Biochemist: The target is a DUF177 domain-containing protein from Helicobacter: MQFEMRKIAFNAPKAFSLEHEGVVLEGEVVRVGAKLFRLEACLKGELMLICDTSGKEFKKSLDESLVLHISDGLWDTQSQSLDFDNLDVIESFNGFIDLSEILRSEVESIKLDYHYAD

The starting nanobody, numbered sequentially, is: DVQLVESGGGLVQPGGSLRLSCAASGRPLSRLTMGWFRQAPGKEREFVVAIGSGGRTKDAVSLEGRFTISRDNAKNTVYLQINSLRPEDTAVYYCASRDRFYDGSVLSPKDYHYWGQGTLVTVSS

Predicted starting complex, target first:
């Protein structure tokens, strides 16, 4: 699932819902600058993880709020607006917001965290 | 939980250089925004420099580029290179971290959720 950046307007959020490995990402994308977009979403579901102390598989419930920023091209923090001072902007160079890749990447990042079974 | 351990502080002469290290555990640097702050006696904690999970940096303009952050993802460690040391750089230096997508300012101590214990840098003639 991808959103074309040129079709996302100020004050006109574009809604989405998608699933990967039992994890649902559901929310909206809105344009907040000429080359900047804000994604607000919920990350919900269950993910199979490995307990870092026992080595055994377990299911972890997810219920998190997620706020991301995506730029159209290179994001230069030294020349940005005075009100936005974030170093962790997802840069896109093809004119699309790739929601499937965002969800896949977040799931993989969670898997790389240190986990303990409940 | 993220744990941060600073090292490399000590006594240096004006004009000297020093490299501080911050070893992170609990999460890879690819998931973290990392920052360096300092606190001189009787003053508030002050922003020095930060690095995002993707390697983008921002430094305090008042420090005139004398402070450079770097990282080694394989060692899960960030570094602070301090050059042209001045007596006014004497402070406890703190490493701090937050989730890479936390919606806050890299300049503000309140927007960092994990802190090291600090390492003392003393600059004296």
């Amino acid at each position: 699932m991808q959103f074309e950046m040129r079709k996302i307007a100020f004050n006109a959020p574009k809604a989405f819902s998608l699933e990967h490995e039992g994890v649902v990402l559901e929310g909206e994308v809105v344009r907040v600058g000429a080359k900047l977009f804000r994604l607000e979403a919920c990350l919900k579901g269950e993910l199979m993880l490995i307990c870092d102390t026992s080595g055994k598989e377990f299911k972890k419930s997810l219920d998190e709020s997620l706020v991301l920023h995506i730029s159209d091209g290179l994001w230069d923090t030294q020349s940005q607006s005075l009100d936005f001072d974030n170093l962790d902007v997802i840069e896109s160079f093809n004119g699309f917001i790739d929601l499937s890749e965002i969800l896949r990447s977040e799931v993989e990042s969670i898997k790389l965290d240190y986990h303990y079974a409940d | 939980d993220v744990q941060l351990v600073e090292s490399g502080g000590g006594l240096v002469q004006p004009g000297g250089s020093l490299r501080l290290s911050c070893a992170a555990s609990g999460r890879p640097l690819s998931r973290l925004t990392m920052g360096w702050f300092r606190q001189a006696p009787g003053k508030e904690r002050e922003f020095v420099v930060a690095i995002g999970s993707g390697g983008r940096t921002k430094d305090a303009v008042s420090l005139e580029g004398r402070f450079t952050i770097s990282r080694d993802n394989a060692k899960n460690t960030v570094y602070l290179q301090i050059n042209s040391l001045r007596p006014e750089d004497t402070a406890v230096y703190y490493c701090a971290s937050r989730d890479r997508f936390y919606d806050g300012s890299v300049l503000s101590p309140k927007d960092y959720h994990y802190w090291g214990q600090g390492t003392l840098v003393t600059v004296s003639s």

Structural biologist: Every structure and effect on binding here is a computed estimate, not a measurement.

Biochemist: In the nanobody's CDR2, Ser53 hydrogen-bonds to target Asp88, and Lys58 rests against target Asp85. Can I order Ser53Arg with Lys58Tyr without worrying about losing binding?

Structural biologist: No, binding likely drops. The mutant has no reliable pose, so the cause is unclear. The starting design remains our template.

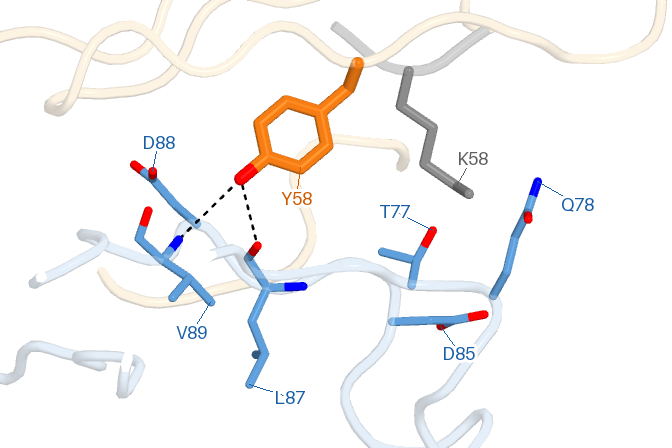
Lys58Tyr near target Asp85 and Leu87, with the old side chain gray, the new one orange and target residues blue. Dashes in these pictures mark polar contacts in a single prediction; the description keeps to bonds found in a majority of the models.

Biochemist: Gly54 in CDR2 grazes target Asp88, while Asp103 in CDR3 pairs with target Arg38 and touches Val67. Explain what Gly54Tyr with Asp103Glu does to binding.

Structural biologist: Predicted binding improves greatly, making this the template. The pose shifts, and Tyr54 lies against target Leu68, Ile90 and Glu106, hydrogen-bonding to the last. Glu103 keeps the salt bridge. A ring covering hydrophobic surface with a polar tip plausibly helps, though neither substitution is tested alone.

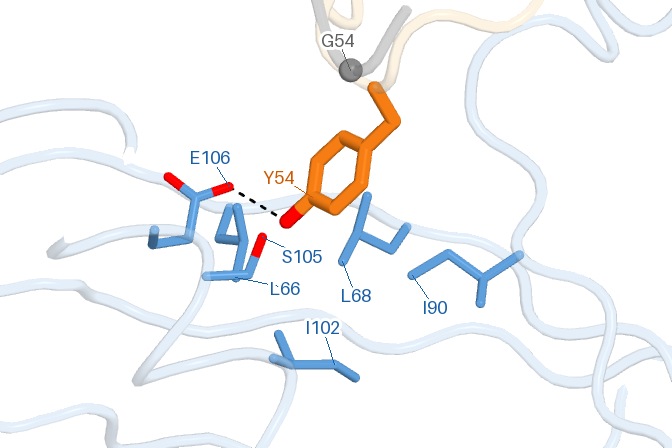
Gly54Tyr near target Leu68, Ile90 and Glu106, with the old binder overlaid on the new pose.

Biochemist: Lys58 now only brushes the target's loop around Thr77 and Leu87. Does Lys58Thr, with Tyr54Trp at that Leu68 patch, weaken the interaction?

Structural biologist: Yes, the predicted interaction is much weaker. Thr58 touches target Leu87. Trp54 still covers Leu68 and Ile90 but loses the Glu106 hydrogen bond, suggesting that a larger ring cannot replace the hydroxyl.

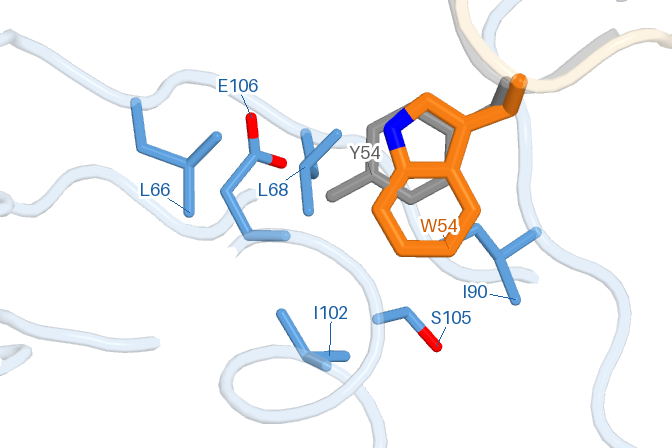
Tyr54Trp beside target Leu68, Ile90 and Ser105.

Biochemist: Arg31 in CDR1 forms salt bridges with target Glu64 and Glu106. Arg56 in CDR2 pairs with target Glu91 and bonds to the backbone of Trp75 and Asn86. Can I safely order Arg31Asp with Arg56Val?

Structural biologist: No, binding is expected to fall. Asp31 hydrogen-bonds to target Ser109 but sits near the like-charged Asp113, and Val56 merely rests on Leu87 and Glu91. Removing positive charges from this acidic surface probably costs binding.

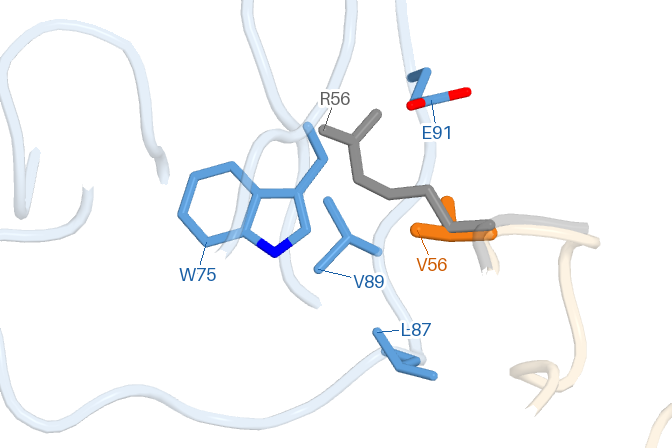
Arg56Val near target Trp75, Leu87 and Glu91, with the old binder overlaid on the new pose.

Biochemist: Arg31 has those two acidic partners, and Arg98 in CDR3 pairs with target Asp85. What does Arg31Lys with Arg98Lys do?

Structural biologist: It impairs modelled binding. Lys31 keeps only target Glu64, and Lys98 finds no stable partner. Charge alone seems insufficient; arginine's reach and broad, hydrogen-bonding tip may matter.

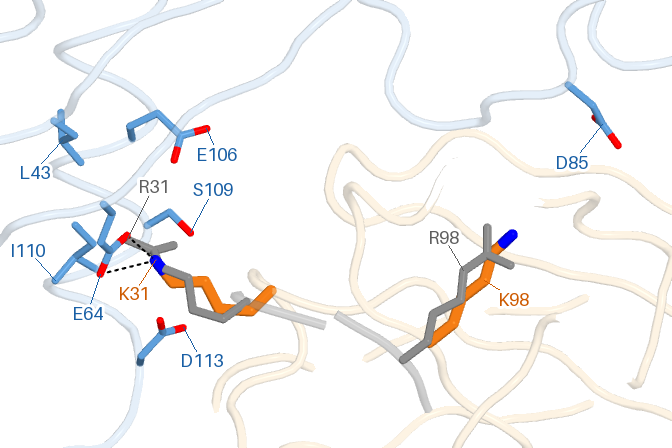
Arg31Lys and Arg98Lys with target Glu64, Asp85 and Glu106.

Biochemist: Near Arg98 and its Asp85 partner, the nanobody's Arg100 bridges target Glu64 and Glu106. Does Arg98Thr with Arg100Tyr weaken the interaction?

Structural biologist: Yes, severely, by prediction. No convincing pose emerges. Neither replacement can form salt bridges, which may be why.

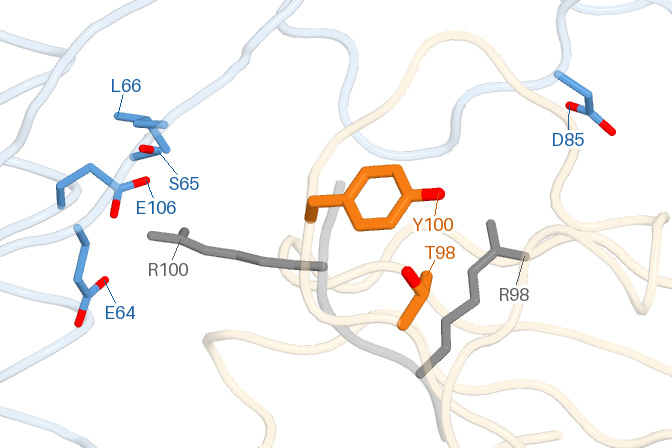
Arg98Thr and Arg100Tyr with target Glu64, Asp85 and Glu106.

Biochemist: Pro28 in CDR1 leans on target Asp113, and Arg56 holds target Glu91 and the Trp75 backbone. Can I order Pro28Ser with Arg56Lys without losing binding?

Structural biologist: Yes, binding should improve, and this becomes the template. Ser28 touches target Leu112 and makes a backbone hydrogen bond to Asp113, perhaps because serine has the amide hydrogen proline lacks. Lys56 keeps both of those interactions and settles against target Trp75 and Thr77.

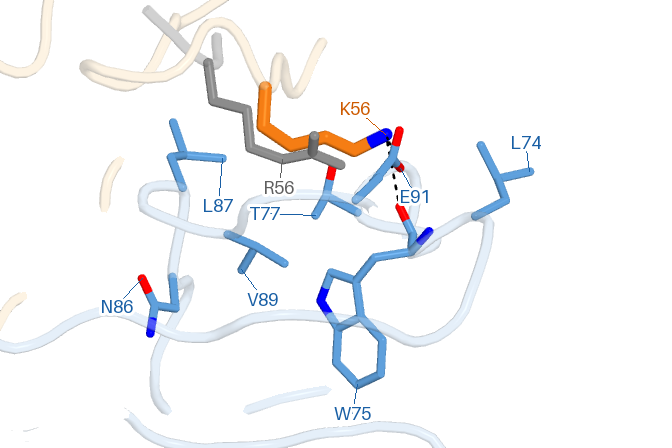
Arg56Lys among target Trp75, Thr77 and Glu91.

Biochemist: Arg31 now contacts target Glu64 and Ser109, while Tyr54 still spans target Leu68, Ile90 and Glu106. Explain the effect of Arg31Gln with Tyr54Leu.

Structural biologist: Predicted binding falls sharply. Gln31 trades the salt bridge for a bond to the target's Ser109 backbone. Leu54 leaves the hydrophobic patch for target Asp88, so a greasy side chain alone apparently cannot do tyrosine's job.

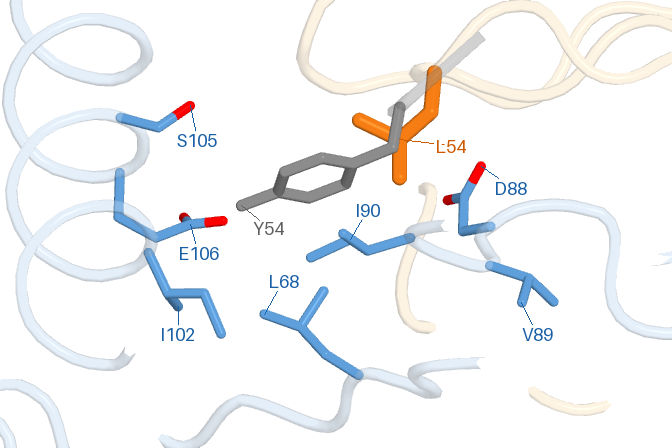
Tyr54Leu near target Leu68, Asp88 and Ile90.

Biochemist: Ser28 touches target Leu112 and Asp113, and Tyr54 covers that same patch. Does Ser28Pro with Tyr54Ser weaken the interaction?

Structural biologist: Yes, the modelled loss is large. Pro28 gives up Leu112 and the backbone bond, while Ser54 only bonds to target Asp88 through its backbone. Serine has a hydroxyl but presumably lacks the reach for Glu106.

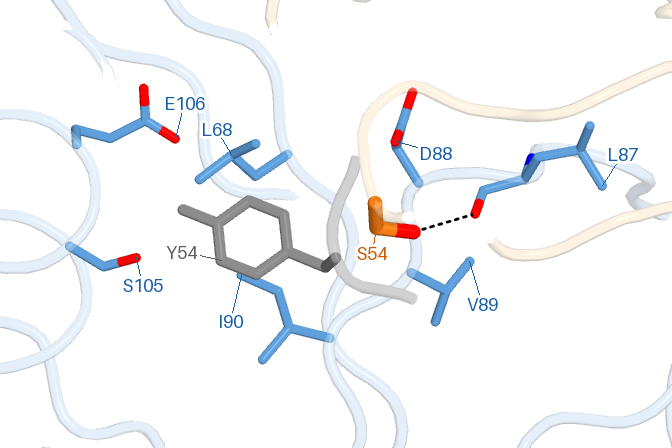
Tyr54Ser near target Leu68, Asp88 and Glu106.

Biochemist: Ile51 in CDR2 hardly reaches target Leu87. Can I safely order Ile51Leu with Ser28Thr, at the Leu112 and Asp113 contact?

Structural biologist: No, binding likely drops steeply. Thr28 keeps target Asp113 but loses Leu112, the nanobody's Ser30 and Arg31 rearrange, and Leu51 stays peripheral. These modest changes don't readily explain so large an effect.

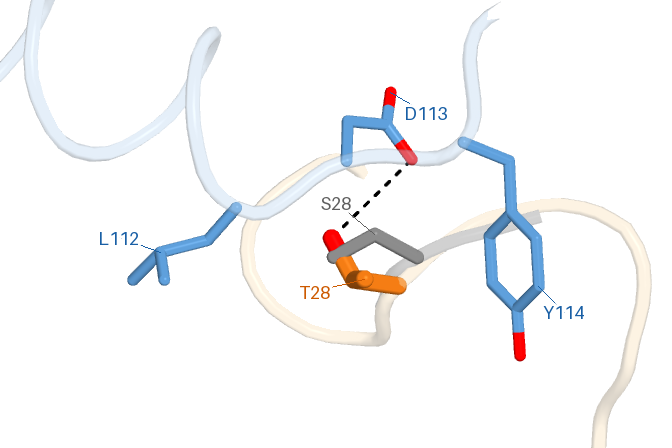
Ser28Thr beside target Leu112 and Asp113.

Biochemist: Gly52 in CDR2 also skims target Leu87, and Arg31 pairs with target Glu64. What does Arg31Ser with Gly52Lys do?

Structural biologist: It badly impairs predicted binding and leaves no trustworthy pose. A lost salt bridge or crowding at position 52 could be responsible.

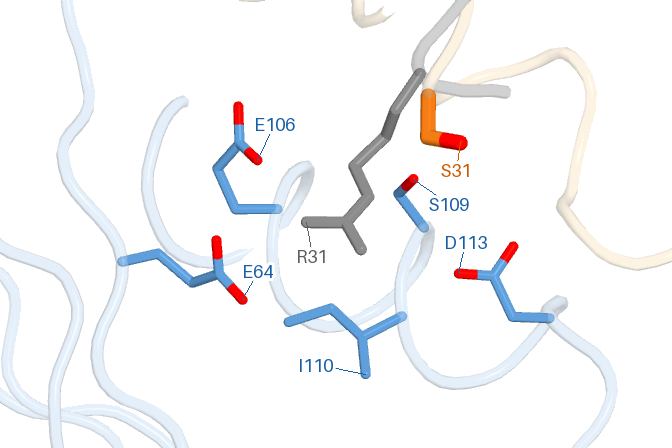
Arg31Ser near target Glu64, Ser109 and Asp113.

Biochemist: In CDR3, Val106 rests on target Asp85 and Leu87, and Leu107 grazes Asp85. Does Val106Lys with Leu107Glu weaken the interaction?

Structural biologist: No, the predicted interaction tightens, and both join the template. Their own contacts don't explain it: Lys106 has no steady partner, and Glu107 lies near the like-charged Asp85. The benefit may be indirect, since the nanobody's Arg98 regains Asp85, Phe101 picks up target Leu68, and Tyr54 adds target Ser105.

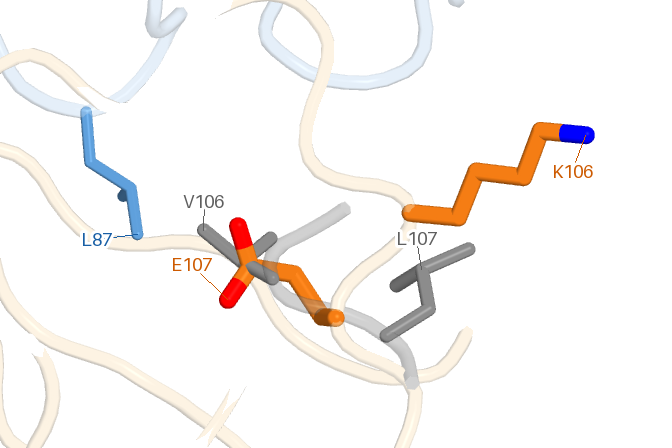
Val106Lys and Leu107Glu near target Leu87, with the old binder overlaid on the new pose.

Biochemist: Lys56 engages target Trp75, Thr77 and Glu91. Phe101 in CDR3 lies on target Leu66, Val67 and Leu68, with backbone bonds to Asp85 and Asp88. Can I order Lys56Arg with Phe101Tyr without worry?

Structural biologist: No, binding probably declines. Arg56 keeps the salt bridge but loses target Thr77. Tyr101 loses both leucines and the Asp85 bond, perhaps because its hydroxyl suits that hydrophobic strand poorly.

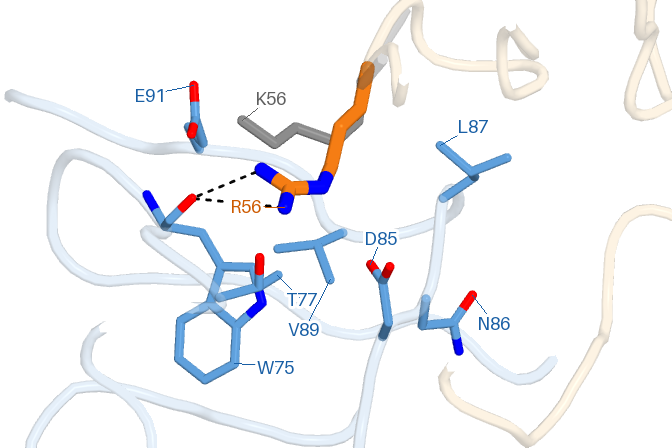
Lys56Arg among target Trp75, Thr77 and Glu91.

Biochemist: Lys58 now rests on target Thr77, and Arg100 pairs with target Glu106. Explain what Lys58His with Arg100Tyr does.

Structural biologist: It greatly reduces modelled binding. His58 hydrogen-bonds to target Thr77 and Gln78, and Tyr100 touches Leu68, Asp88 and Glu106. However, Tyr100 offers Glu106 only a hydrogen bond, and Arg98 loses target Asp85. The added contacts apparently cannot replace those salt bridges.

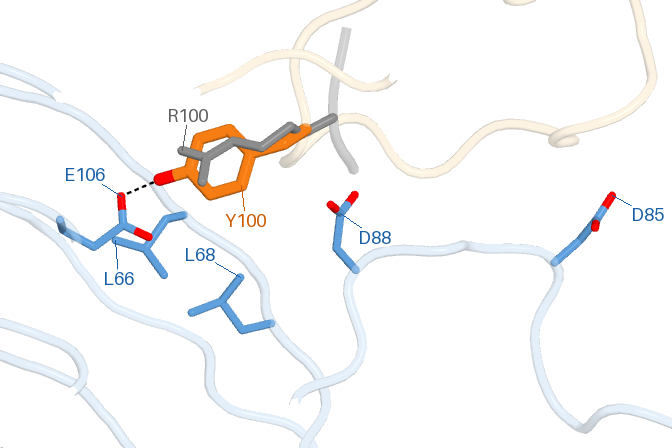
Arg100Tyr near target Leu68, Asp88 and Glu106.

Biochemist: Tyr54 covers target Leu68, Ile90, Ser105 and Glu106, and Arg98 holds target Asp85. Does Tyr54Arg with Arg98Lys weaken the interaction?

Structural biologist: Yes, drastically, in a prediction that yields no dependable pose. A charge may fit the hydrophobic patch poorly, and Lys98 failed to hold Asp85 before.

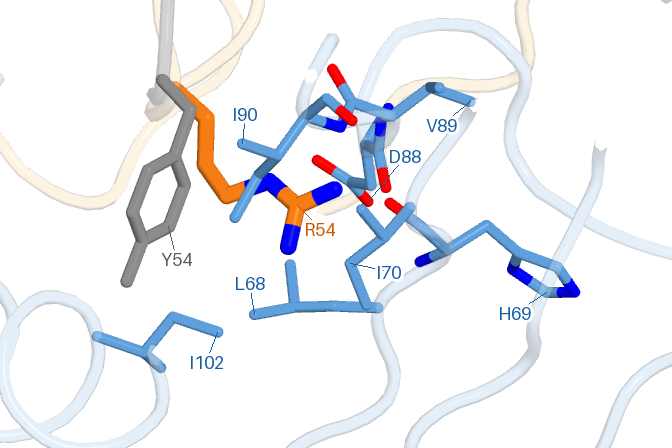
Tyr54Arg near target Leu68 and Ile90, with the mutant overlaid on the template's pose.

Biochemist: Arg31 contacts target Glu64, Ser109 and Ile110, while Gly52 just skims target Leu87. Can I order Arg31Val with Gly52Phe without losing binding?

Structural biologist: No, expect a large drop. Val31 keeps only Ser109, and Phe52 presses on target Asn86, Leu87 and Asp88. The pose shifts, and Tyr54 loses its packing against target Ser105 and Glu106. The new bulk may displace the nanobody, compounding the lost salt bridge.

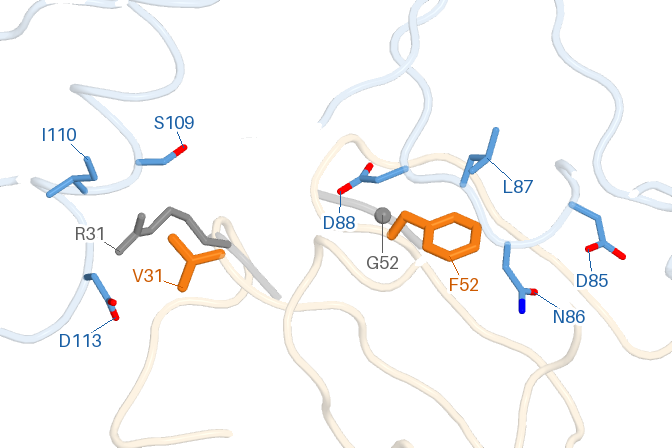
Arg31Val and Gly52Phe with target Asn86, Leu87, Asp88 and Ser109.

Biochemist: Which design is best overall?

Structural biologist: The template carrying Pro28Ser, Gly54Tyr, Arg56Lys, Asp103Glu, Val106Lys and Leu107Glu, which is predicted to bind far better than the start: DVQLVESGGGLVQPGGSLRLSCAASGRSLSRLTMGWFRQAPGKEREFVVAIGSYGKTKDAVSLEGRFTISRDNAKNTVYLQINSLRPEDTAVYYCASRDRFYEGSKESPKDYHYWGQGTLVTVSS

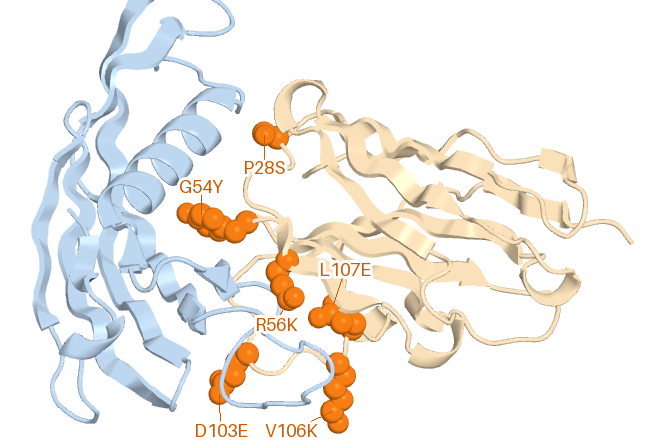
The final complex, with the target pale blue, the nanobody pale orange and the substituted side chains as orange spheres.

Biochemist: So what does this target want from a binder?

Structural biologist: The predictions favor positive charges facing its acids: nanobody Arg31 at target Glu64, Lys56 at Glu91, Arg98 at Asp85 and Arg100 at Glu106. They favor aromatic rings on the hydrophobic surface around target Leu68, with Tyr54 also bonding to Glu106 and Phe101 covering the neighboring strand. Serine suits position 28, where its backbone reaches target Asp113.

They disfavor replacing those arginines, even with lysine at 31 and 98, exchanging Tyr54, or adding bulk at 52 and 53. Since the substitutions all come in pairs, each single-position preference remains an inference.